# A nanobody interface with YoeB, mutant by mutant

The target was the endoribonuclease YoeB from Actinomycetes.

Target sequence: MARGNHGVGSRSHPLPTARSRPTPGPWDENAWDDYLWWQAQDRKVLRRINTLLTDIQRNGNDGIGKPEALKHDFAGYWSRRITDEHRLVYKIHANEIRVAACRYHYG

Starting nanobody, numbered sequentially along the chain: QVQLQESGGGLVQPGGSLRLSCAASGSIFSNGASGWYRQVPGKERELVATITSSGRTFFADSARGRFTISRGNAKNTVYLQMNNLKPEDTAVYYCWSGNRRYWLLYTWGQGTQVTVSS

Co-folded model of the target and the binder:
């Protein structure tokens, strides 16, 4: 189950450290459908995806799951391994994590 | 802020049917999904069914073939038709809604009890 928490406390100005972490952003429509498909089909995979997203929030492009910068039409995108067959493809842009894929091996 | 309210739960004999409804106080389907989870006391919530803004549906194995999910976007509602109910379907059923732009901000209803017992 996903939760929409970004931290605690109230503030009238930016916290010195809160702006350094990217926040969850939009999913590609097909990627979102695949995430919902995983939600119905395989809780282990869903939990792995959620773990990778949390790691990206904390560590950016330097974390678990063998982060790899993608090339060509996907320049600026990165991948993390979900399983041997599946990758989480994402981009950190405008301080948001934007998800392009979470099923299959590149597209 | 969107609020969700479930209805249609109750007591039914094995083999019976129930139709659950989830009414939203505002638009819930423009770029997202909605559906149903259920929870037996002492256990984690488990997915039952999902319907996306494009109308795709996904079902947990326990529900596939017995349940259908549909929506009425103009009415801001989602429905779960449950057929051939079994005692194992006894749970509190929760409606949920999510948006792919704000997916960490899932909205949940208060739940409706479904009891399948002779």
């Amino acid at each position: 189950m996903a939760r929409g928490n970004h931290g605690v406390g109230s503030r009238s100005h930016p916290l010195p450290t809160a702006r350094s972490r990217p926040t969850p952003g939009p999913w590609d429509e097909n990627a979102w459908d695949d995430y919902l498909w995983w939600q119905a089909q395989d809780r282990k995979v869903l939990r792995r995806i959620n773990t990778l997203l949390t790691d990206i929030q904390r560590n950016g492009n330097d974390g678990i799951g063998k982060p790899e910068a993608l090339k060509h039409d996907f320049a600026g995108y990165w991948s993390r391994r979900i399983t041997d067959e599946h990758r989480l493809v994402y981009k950190i842009h405008a301080n948001e994590i934007r998800v392009a894929a979470c099923r299959y091996h590149y597209g | 802020q969107v609020q969700l309210q479930e209805s249609g739960g109750g007591l039914v004999q094995p083999g019976g049917s129930l139709r659950l409804s989830c009414a939203a106080s505002g638009s819930i389907f423009s770029n997202g999904a909605s559906g149903w989870y259920r929870q037996v006391p002492g256990k984690e919530r488990e997915l039952v069914a999902t319907i996306t803004s494009s109308g795709r549906t996904f079902f947990a194995d326990s529900a596939r073939g017995r349940f259908t999910i549909s929506r009425g976007n103009a009415k801001n509602t989602v429905y779960l038709q449950m057929n051939n109910l079994k005692p194992e379907d006894t749970a509190v059923y929760y409606c949920w809604s999510g948006n792919r732009r704000y997916w960490l901000l899932y909205t949940w209803g208060q739940g409706t009890q479904v009891t399948v017992s002779s």

Every structure and effect described here was predicted, and none rests on a binding measurement.

## CDR3 against the target's helices and nearby loop

The first mutant, W96→Y/G98→L, was expected to help and became the running best. Both positions lay in CDR3, the nanobody's third binding loop. W96 had only grazed target L36 and Q39, whereas Y96 hydrogen-bonded to Q39. Leucine supplied a nonpolar side chain where glycine had none, and it rested against target W32. Binder Y37 and T50 also gained hydrogen bonds to target Q39, while binder R100 rearranged its bonding to target W27. Better polar pairing and fuller packing were both plausible explanations, but their contributions could not be separated.

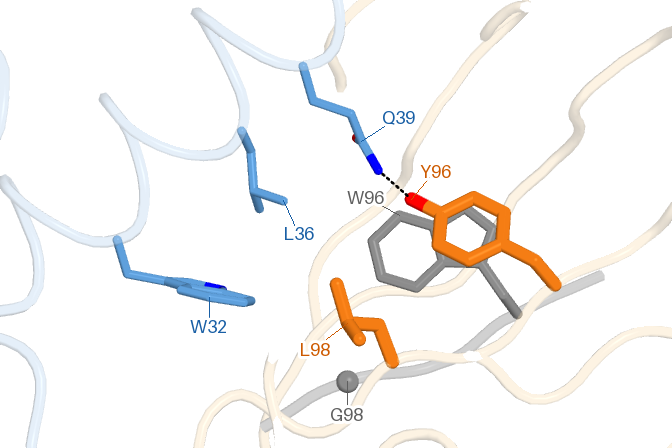
W96→Y/G98→L beside target W32, L36 and Q39, with old side chains in gray, new ones in orange and target residues in blue. The close-ups each come from a single predicted structure, whose polar contacts are dashed; some don't hold up in repeat predictions, and the text doesn't count them.

Y96→R/R100→G was expected to hurt badly. In the running best, Y96 bonded to target Q39, while R100 made a backbone hydrogen bond to target W27, lay against W27 and W32, and formed a salt bridge with E29. The mutant could not be placed reliably on the target, so its contacts were unknown. Glycine may have loosened the loop, or arginine may have fitted poorly in the tyrosine's place.

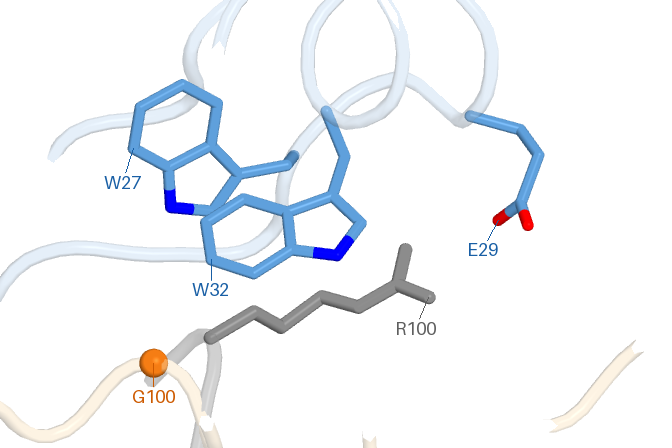
R100→G overlaid on the earlier design's pose, with target W27, E29 and W32.

R100→P/W103→I was expected to help, and both mutations were carried forward. P100 gave up the salt bridge to target E29 but kept the backbone bond to W27 and the packing against W32. The smaller I103 still met target W27, W32 and Y35, although it lost tryptophan's contacts with P24, N50 and L53. Binder R101 gained contact with target G25. The contacts alone did not explain the improvement. Since proline restricts backbone motion, one possibility was a loop better shaped for this aromatic patch.

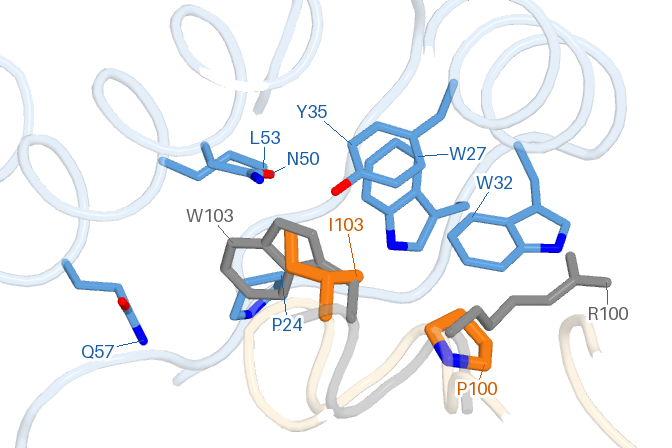
R100→P/W103→I among target P24, W27, W32, Y35, N50 and L53.

Y96→W/R101→G was expected to hurt severely and yielded no dependable model of the complex. It replaced the tyrosine that bonded to target Q39 and removed an arginine that lay along target G25 and P26 and paired with target E96. Disturbing both attachments may have left CDR3 poorly anchored.

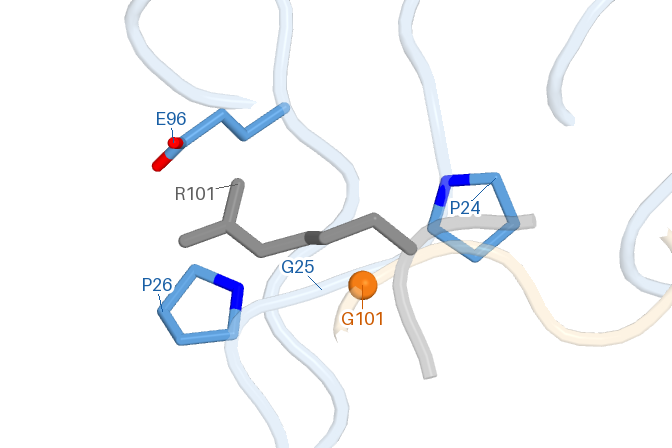
R101→G superimposed on the earlier pose, near target P24, G25, P26 and E96.

R101→Y/I103→Y was expected to make little difference, so the running best stayed. Y101 preserved the packing along target G25 and P26 without the salt bridge to E96. Y103 kept the aromatic contacts and extended to target P24, N50 and L53, and binder P100 gained packing against target W27. Elsewhere, binder R45 and F59 lost their backbone hydrogen bonds to target R43 and Q41, respectively. The broader packing may simply have offset the lost polar contacts.

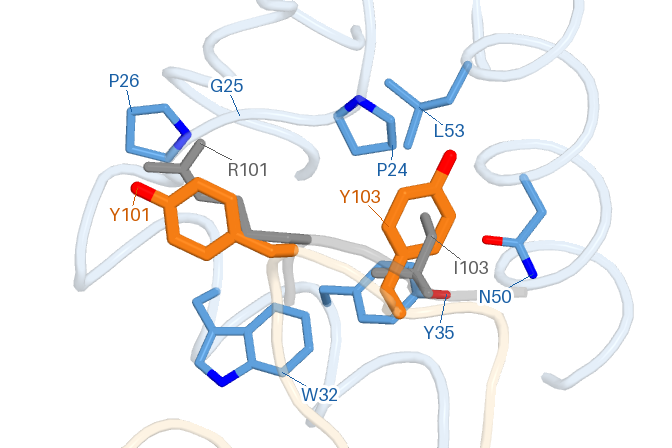
R101→Y/I103→Y with target P24, G25, P26, W32, Y35, N50 and L53.

## The helical face from target W32 to Q41

G32→S/F58→R/L98→M/I103→V was expected to hurt greatly. Binder G32, in CDR1, had sat just within reach of target W32, against which L98 and I103 also packed. F58, in CDR2, had covered target D33, L36 and W37. No reliable pose emerged. Putting a charged arginine on that largely nonpolar surface was one possible cause, and disturbing the fit around target W32 was another.

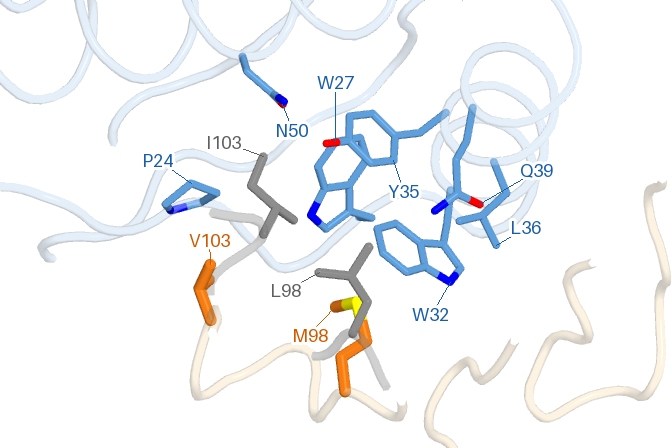
L98→M/I103→V laid onto the earlier pose, with target residues including W27, W32, Y35 and L36.

The next mutant, F58→N/P100→Q/L104→F/Y106→W, was expected to hurt by a wide margin. Q100 retained the backbone bond to target W27, and F104 added target P24 to the existing contact with N50. However, N58 only skimmed the surface that phenylalanine had covered, and W106 lost tyrosine's hydrogen bond to target Q39. Binder T50 also let go of target L36 and Q39, and binder F59 of target Q41. The added packing apparently could not repay these losses along the helix.

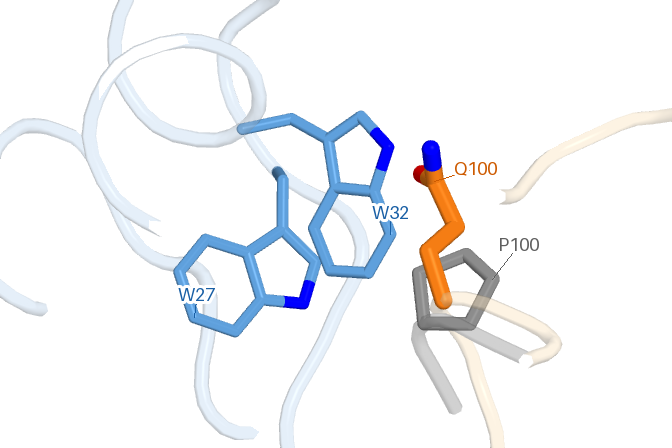
P100→Q beside target W27 and W32.

G32→P/Y96→Q was expected to hurt sharply, and its placement on the target was uncertain. Glutamine can form hydrogen bonds, but it is shorter and more flexible than tyrosine and might not have reached target Q39. Proline, meanwhile, cannot adopt many of the backbone shapes open to glycine and might have distorted CDR1 next to target W32.

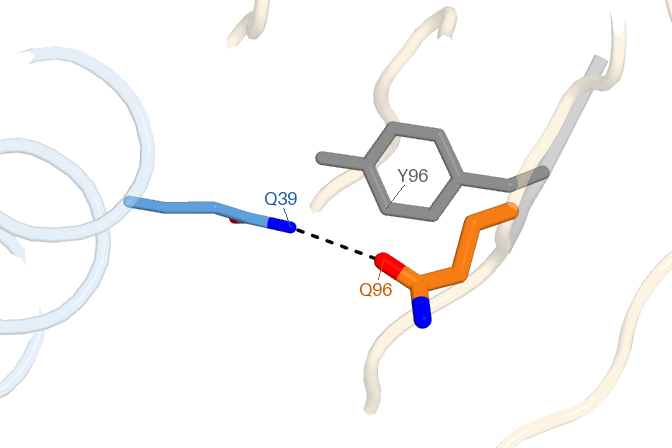
Y96→Q with target Q39.

Y96→W/P100→K was expected to hurt. K100 held the backbone bond to target W27 and packed against both W27 and W32, so little was visibly lost there. W96 leaned on target Q39 without hydrogen-bonding to it, and the bonds from binder Y37 to target Q39 and binder F59 to target Q41 disappeared. This suggested that Q39 was better served by tyrosine's hydroxyl than by a larger ring, although the lysine could also have contributed.

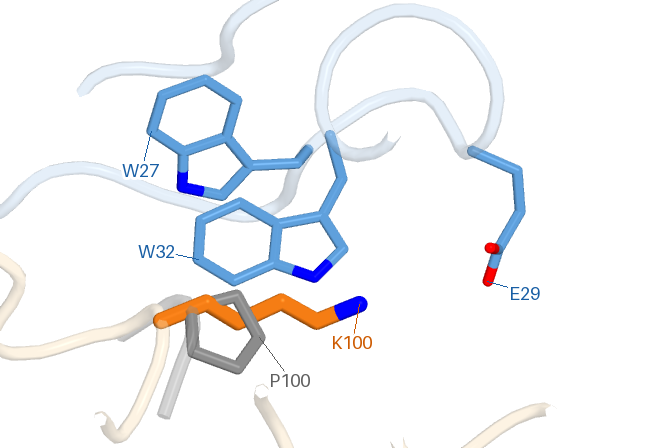
P100→K near target W27, E29 and W32.

A33→V/T50→D/R56→D/Y106→F was expected to hurt heavily. Binder A33 and T50 had rested against target L36, T50 and Y106 had bonded to target Q39, and R56 had formed a salt bridge with target D33. With no trustworthy pose for the mutant, only chemical inference remained. D56 would have faced a like charge, D50 would have brought charge beside a leucine, and F106 lacked the hydroxyl for a hydrogen bond.

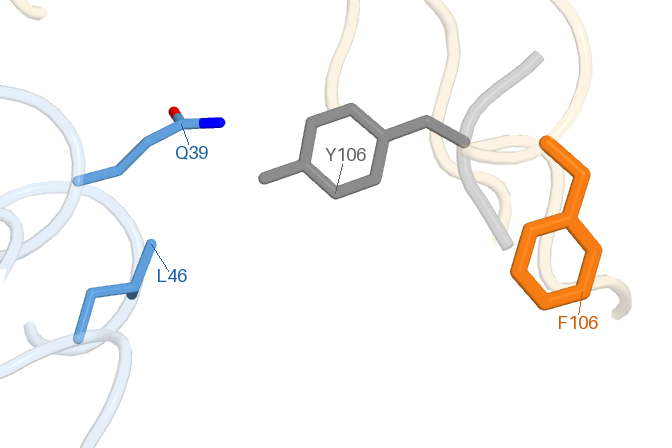
Y106→F overlaid on the earlier pose, beside target Q39 and L46.

T52→D/L98→R/P100→I/Y106→I was expected to hurt markedly. The nanobody shifted, and none of the mutated positions kept a stable contact. Gone were the packing of L98 and P100 against target W32, the backbone bond to target W27, the bond from Y106 to target Q39 and the light touch of T52 on target D33 and L36. Binder Y37, R45 and T50 lost contacts too. Introducing charges while removing a hydrogen-bonding group may have undermined the whole arrangement.

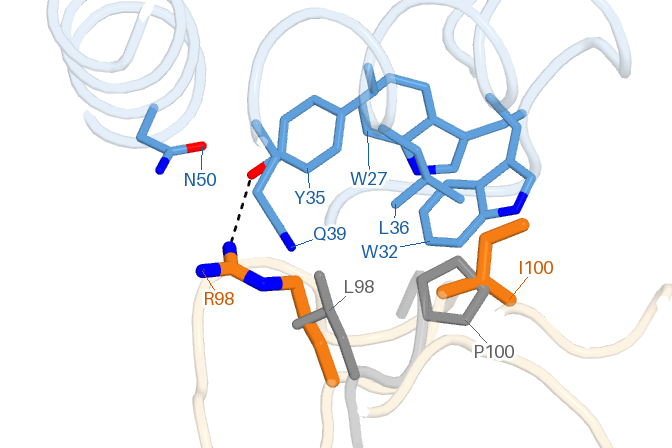
L98→R/P100→I with target W27, W32, Y35, L36, Q39 and N50.

A33→L/F59→L was expected to hurt a great deal and gave no convincing pose. Alanine already reached target L36, so leucine may have been too large for the space. Binder F59 had made a backbone hydrogen bond to target Q41, and changing its side chain could have disturbed that bond indirectly.

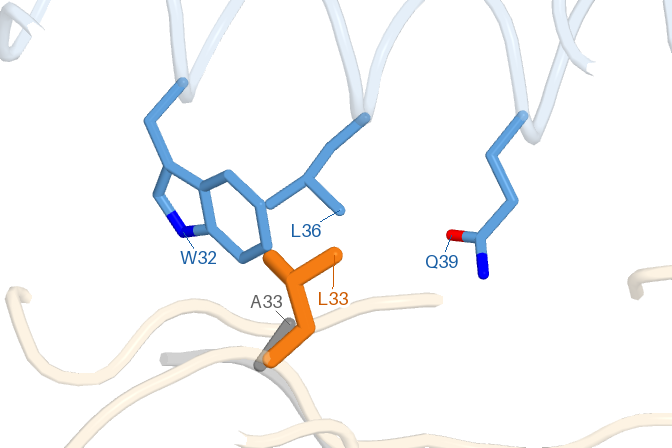
A33→L placed on the earlier pose, near target W32, L36 and Q39.

## CDR2 near target D33 and CDR3 along target P24 to W27

T52→S/S54→G/P100→S/Y102→E was expected to help, and this mutant became the running best. S52 lightly touched target W32 as well as D33 and L36, while S100 kept proline's backbone bond to target W27 and its packing against W32. Binder positions 54 and 102 had no lasting target contact before or after. The clearest gain was a backbone hydrogen bond from binder G32 to target W32. Because G32 itself was unchanged, the loops may have settled differently, but no single mutation could be credited.

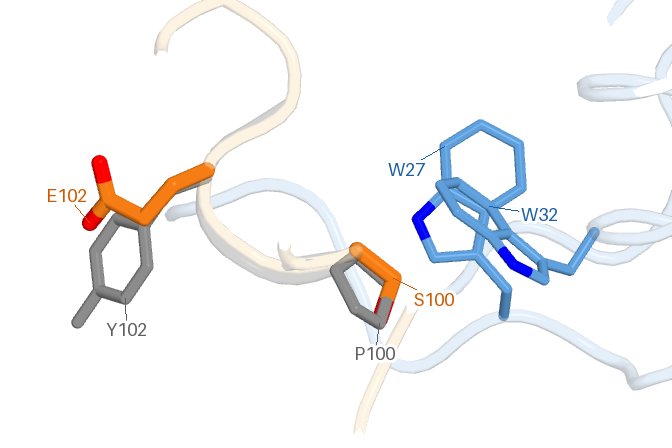
P100→S/Y102→E with target W27 and W32.

Against this running best, A33→W/T50→H/F58→Y/R101→Y was expected to hurt severely, and the complex could not be modelled with confidence. Binder A33, T50 and F58 had all bordered target L36, so enlarging them together probably crowded it. The R101 salt bridge to target E96 was also forfeited, although Y101 had been tolerated in an earlier combination.

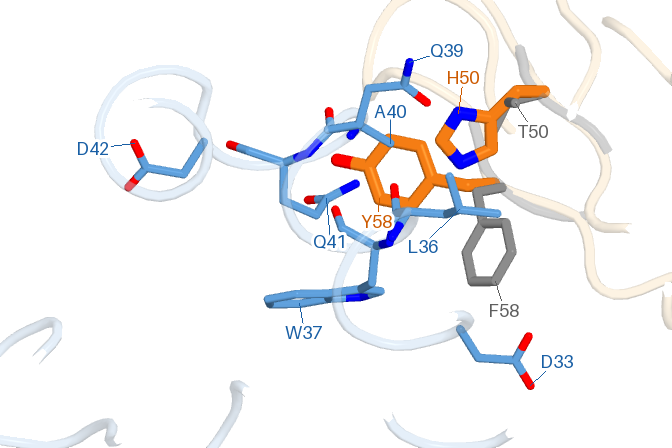
T50→H/F58→Y superimposed on the earlier pose, with target residues including D33, L36, W37 and Q39.

S52→P/R101→H was expected to hurt. P52 gained packing against target L36, but binder R56 lost its packing against target D33. H101 touched only target G25, giving up arginine's hydrogen bond to the P24 backbone, its contact with P26 and its salt bridge with E96. Histidine is shorter and usually uncharged, which plausibly made it a poorer match for this stretch of the target.

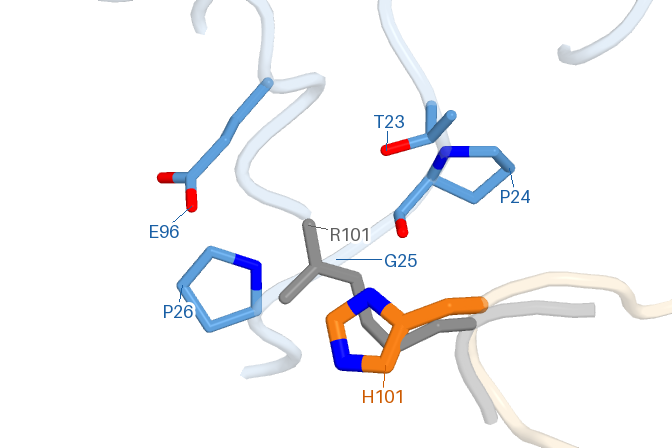
R101→H beside target T23, P24, G25, P26 and E96.

Taken together, S52→T/R56→K/Y96→W/S100→R were expected to hurt. T52 merely brushed target L36, K56 preserved the salt bridge to target D33, and R100 added one to target E29. Yet W96 again replaced a hydrogen bond to target Q39 with simple packing, and again binder Y37 and F59 lost their hydrogen bonds. The bond from binder G32 to target W32 went as well. The extra charge pair seemed insufficient to compensate.

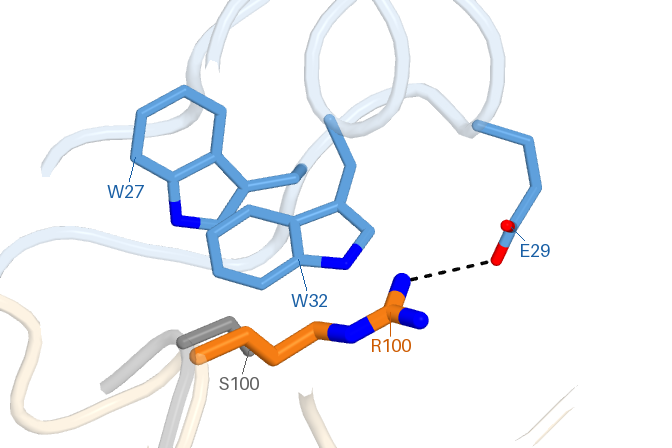
S100→R with target W27, E29 and W32.

S53→R/R56→K/Y96→W/S100→P was expected to hurt badly, leaving no reliable pose to inspect. S53 had made no persistent contact, while the other mutated residues had engaged target D33, Q39, W27 and W32. P100 had belonged to an earlier running best, so suspicion fell more on the loss of Y96 or R56, or on the bulky new R53. The cause remained unresolved.

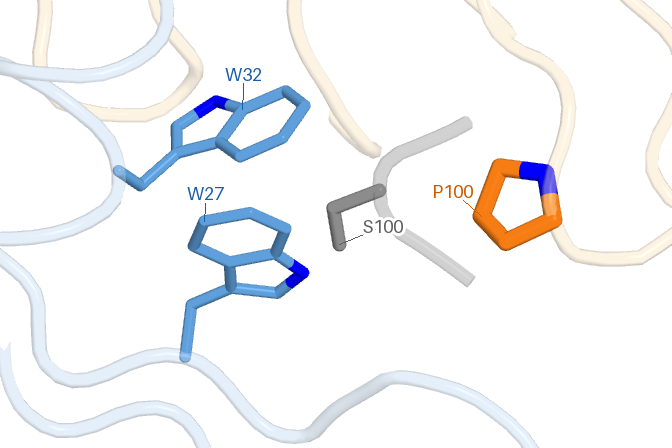
S100→P laid onto the earlier pose, beside target W27 and W32.

S100→W/I103→V was expected to leave things about unchanged and was not carried forward. W100 kept the backbone bond to target W27 and spread across P26, W27 and W32. V103 retained target W32 and Y35 but no longer reached W27. Binder R101 traded its packing along target G25 and P26 for a hydrogen bond to the G25 backbone. Contact seemed to have been redistributed among neighbours without a net benefit.

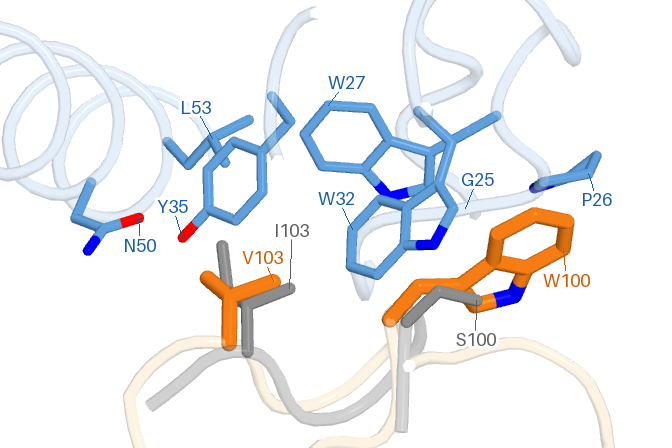
S100→W/I103→V among target G25, P26, W27, W32, Y35, N50 and L53.

## The interface as a whole

The best design overall carried T52→S/S54→G/W96→Y/G98→L/R100→S/Y102→E/W103→I relative to the start. It was predicted to be far better than the starting nanobody, and its interface was modelled with confidence.

Final nanobody: QVQLQESGGGLVQPGGSLRLSCAASGSIFSNGASGWYRQVPGKERELVATISSGGRTFFADSARGRFTISRGNAKNTVYLQMNNLKPEDTAVYYCYSLNSREILLYTWGQGTQVTVSS

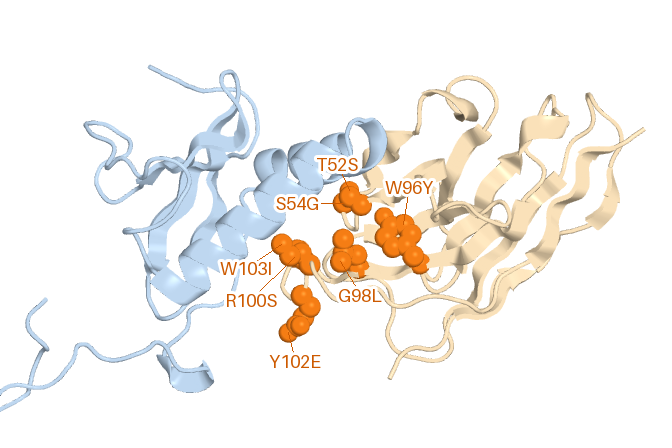
The final complex, with the target in pale blue, the binder in pale orange and side chains that differ from the start as orange spheres.

The predictions favored tyrosines at binder positions 37, 96 and 106, each hydrogen-bonded to target Q39. Every mutant that replaced Y96 or Y106 fared worse, though always alongside other mutations. Around target L36, they favored a small A33 and a nonpolar aromatic F58, with R56 pairing with nearby target D33. Further along, binder L47 packed against target Q39 and A40, F59 made a backbone bond to target Q41, and E44 paired with target R43.

On the aromatic patch of target W27, W32 and Y35, the predictions favored hydrophobic packing from binder L98 and I103, although tyrosine and valine were each tolerated at 103 in one combination. Binder position 100 made its backbone bond to target W27 with side chains as different as serine and tryptophan, suggesting that placement mattered more than size. Glycine at binder position 32 bonded through its backbone to target W32, and the long, positive R101 suited target P24 to P26 and E96.

The predictions argued against combinations that crowded target L36, brought new charges to binder positions 50, 58 or 98, or sacrificed hydrogen bonds to target Q39. Since no mutation was tested alone, these preferences remained inferences, but they pointed toward preserving the close fit on the target helix before adding contact area around it.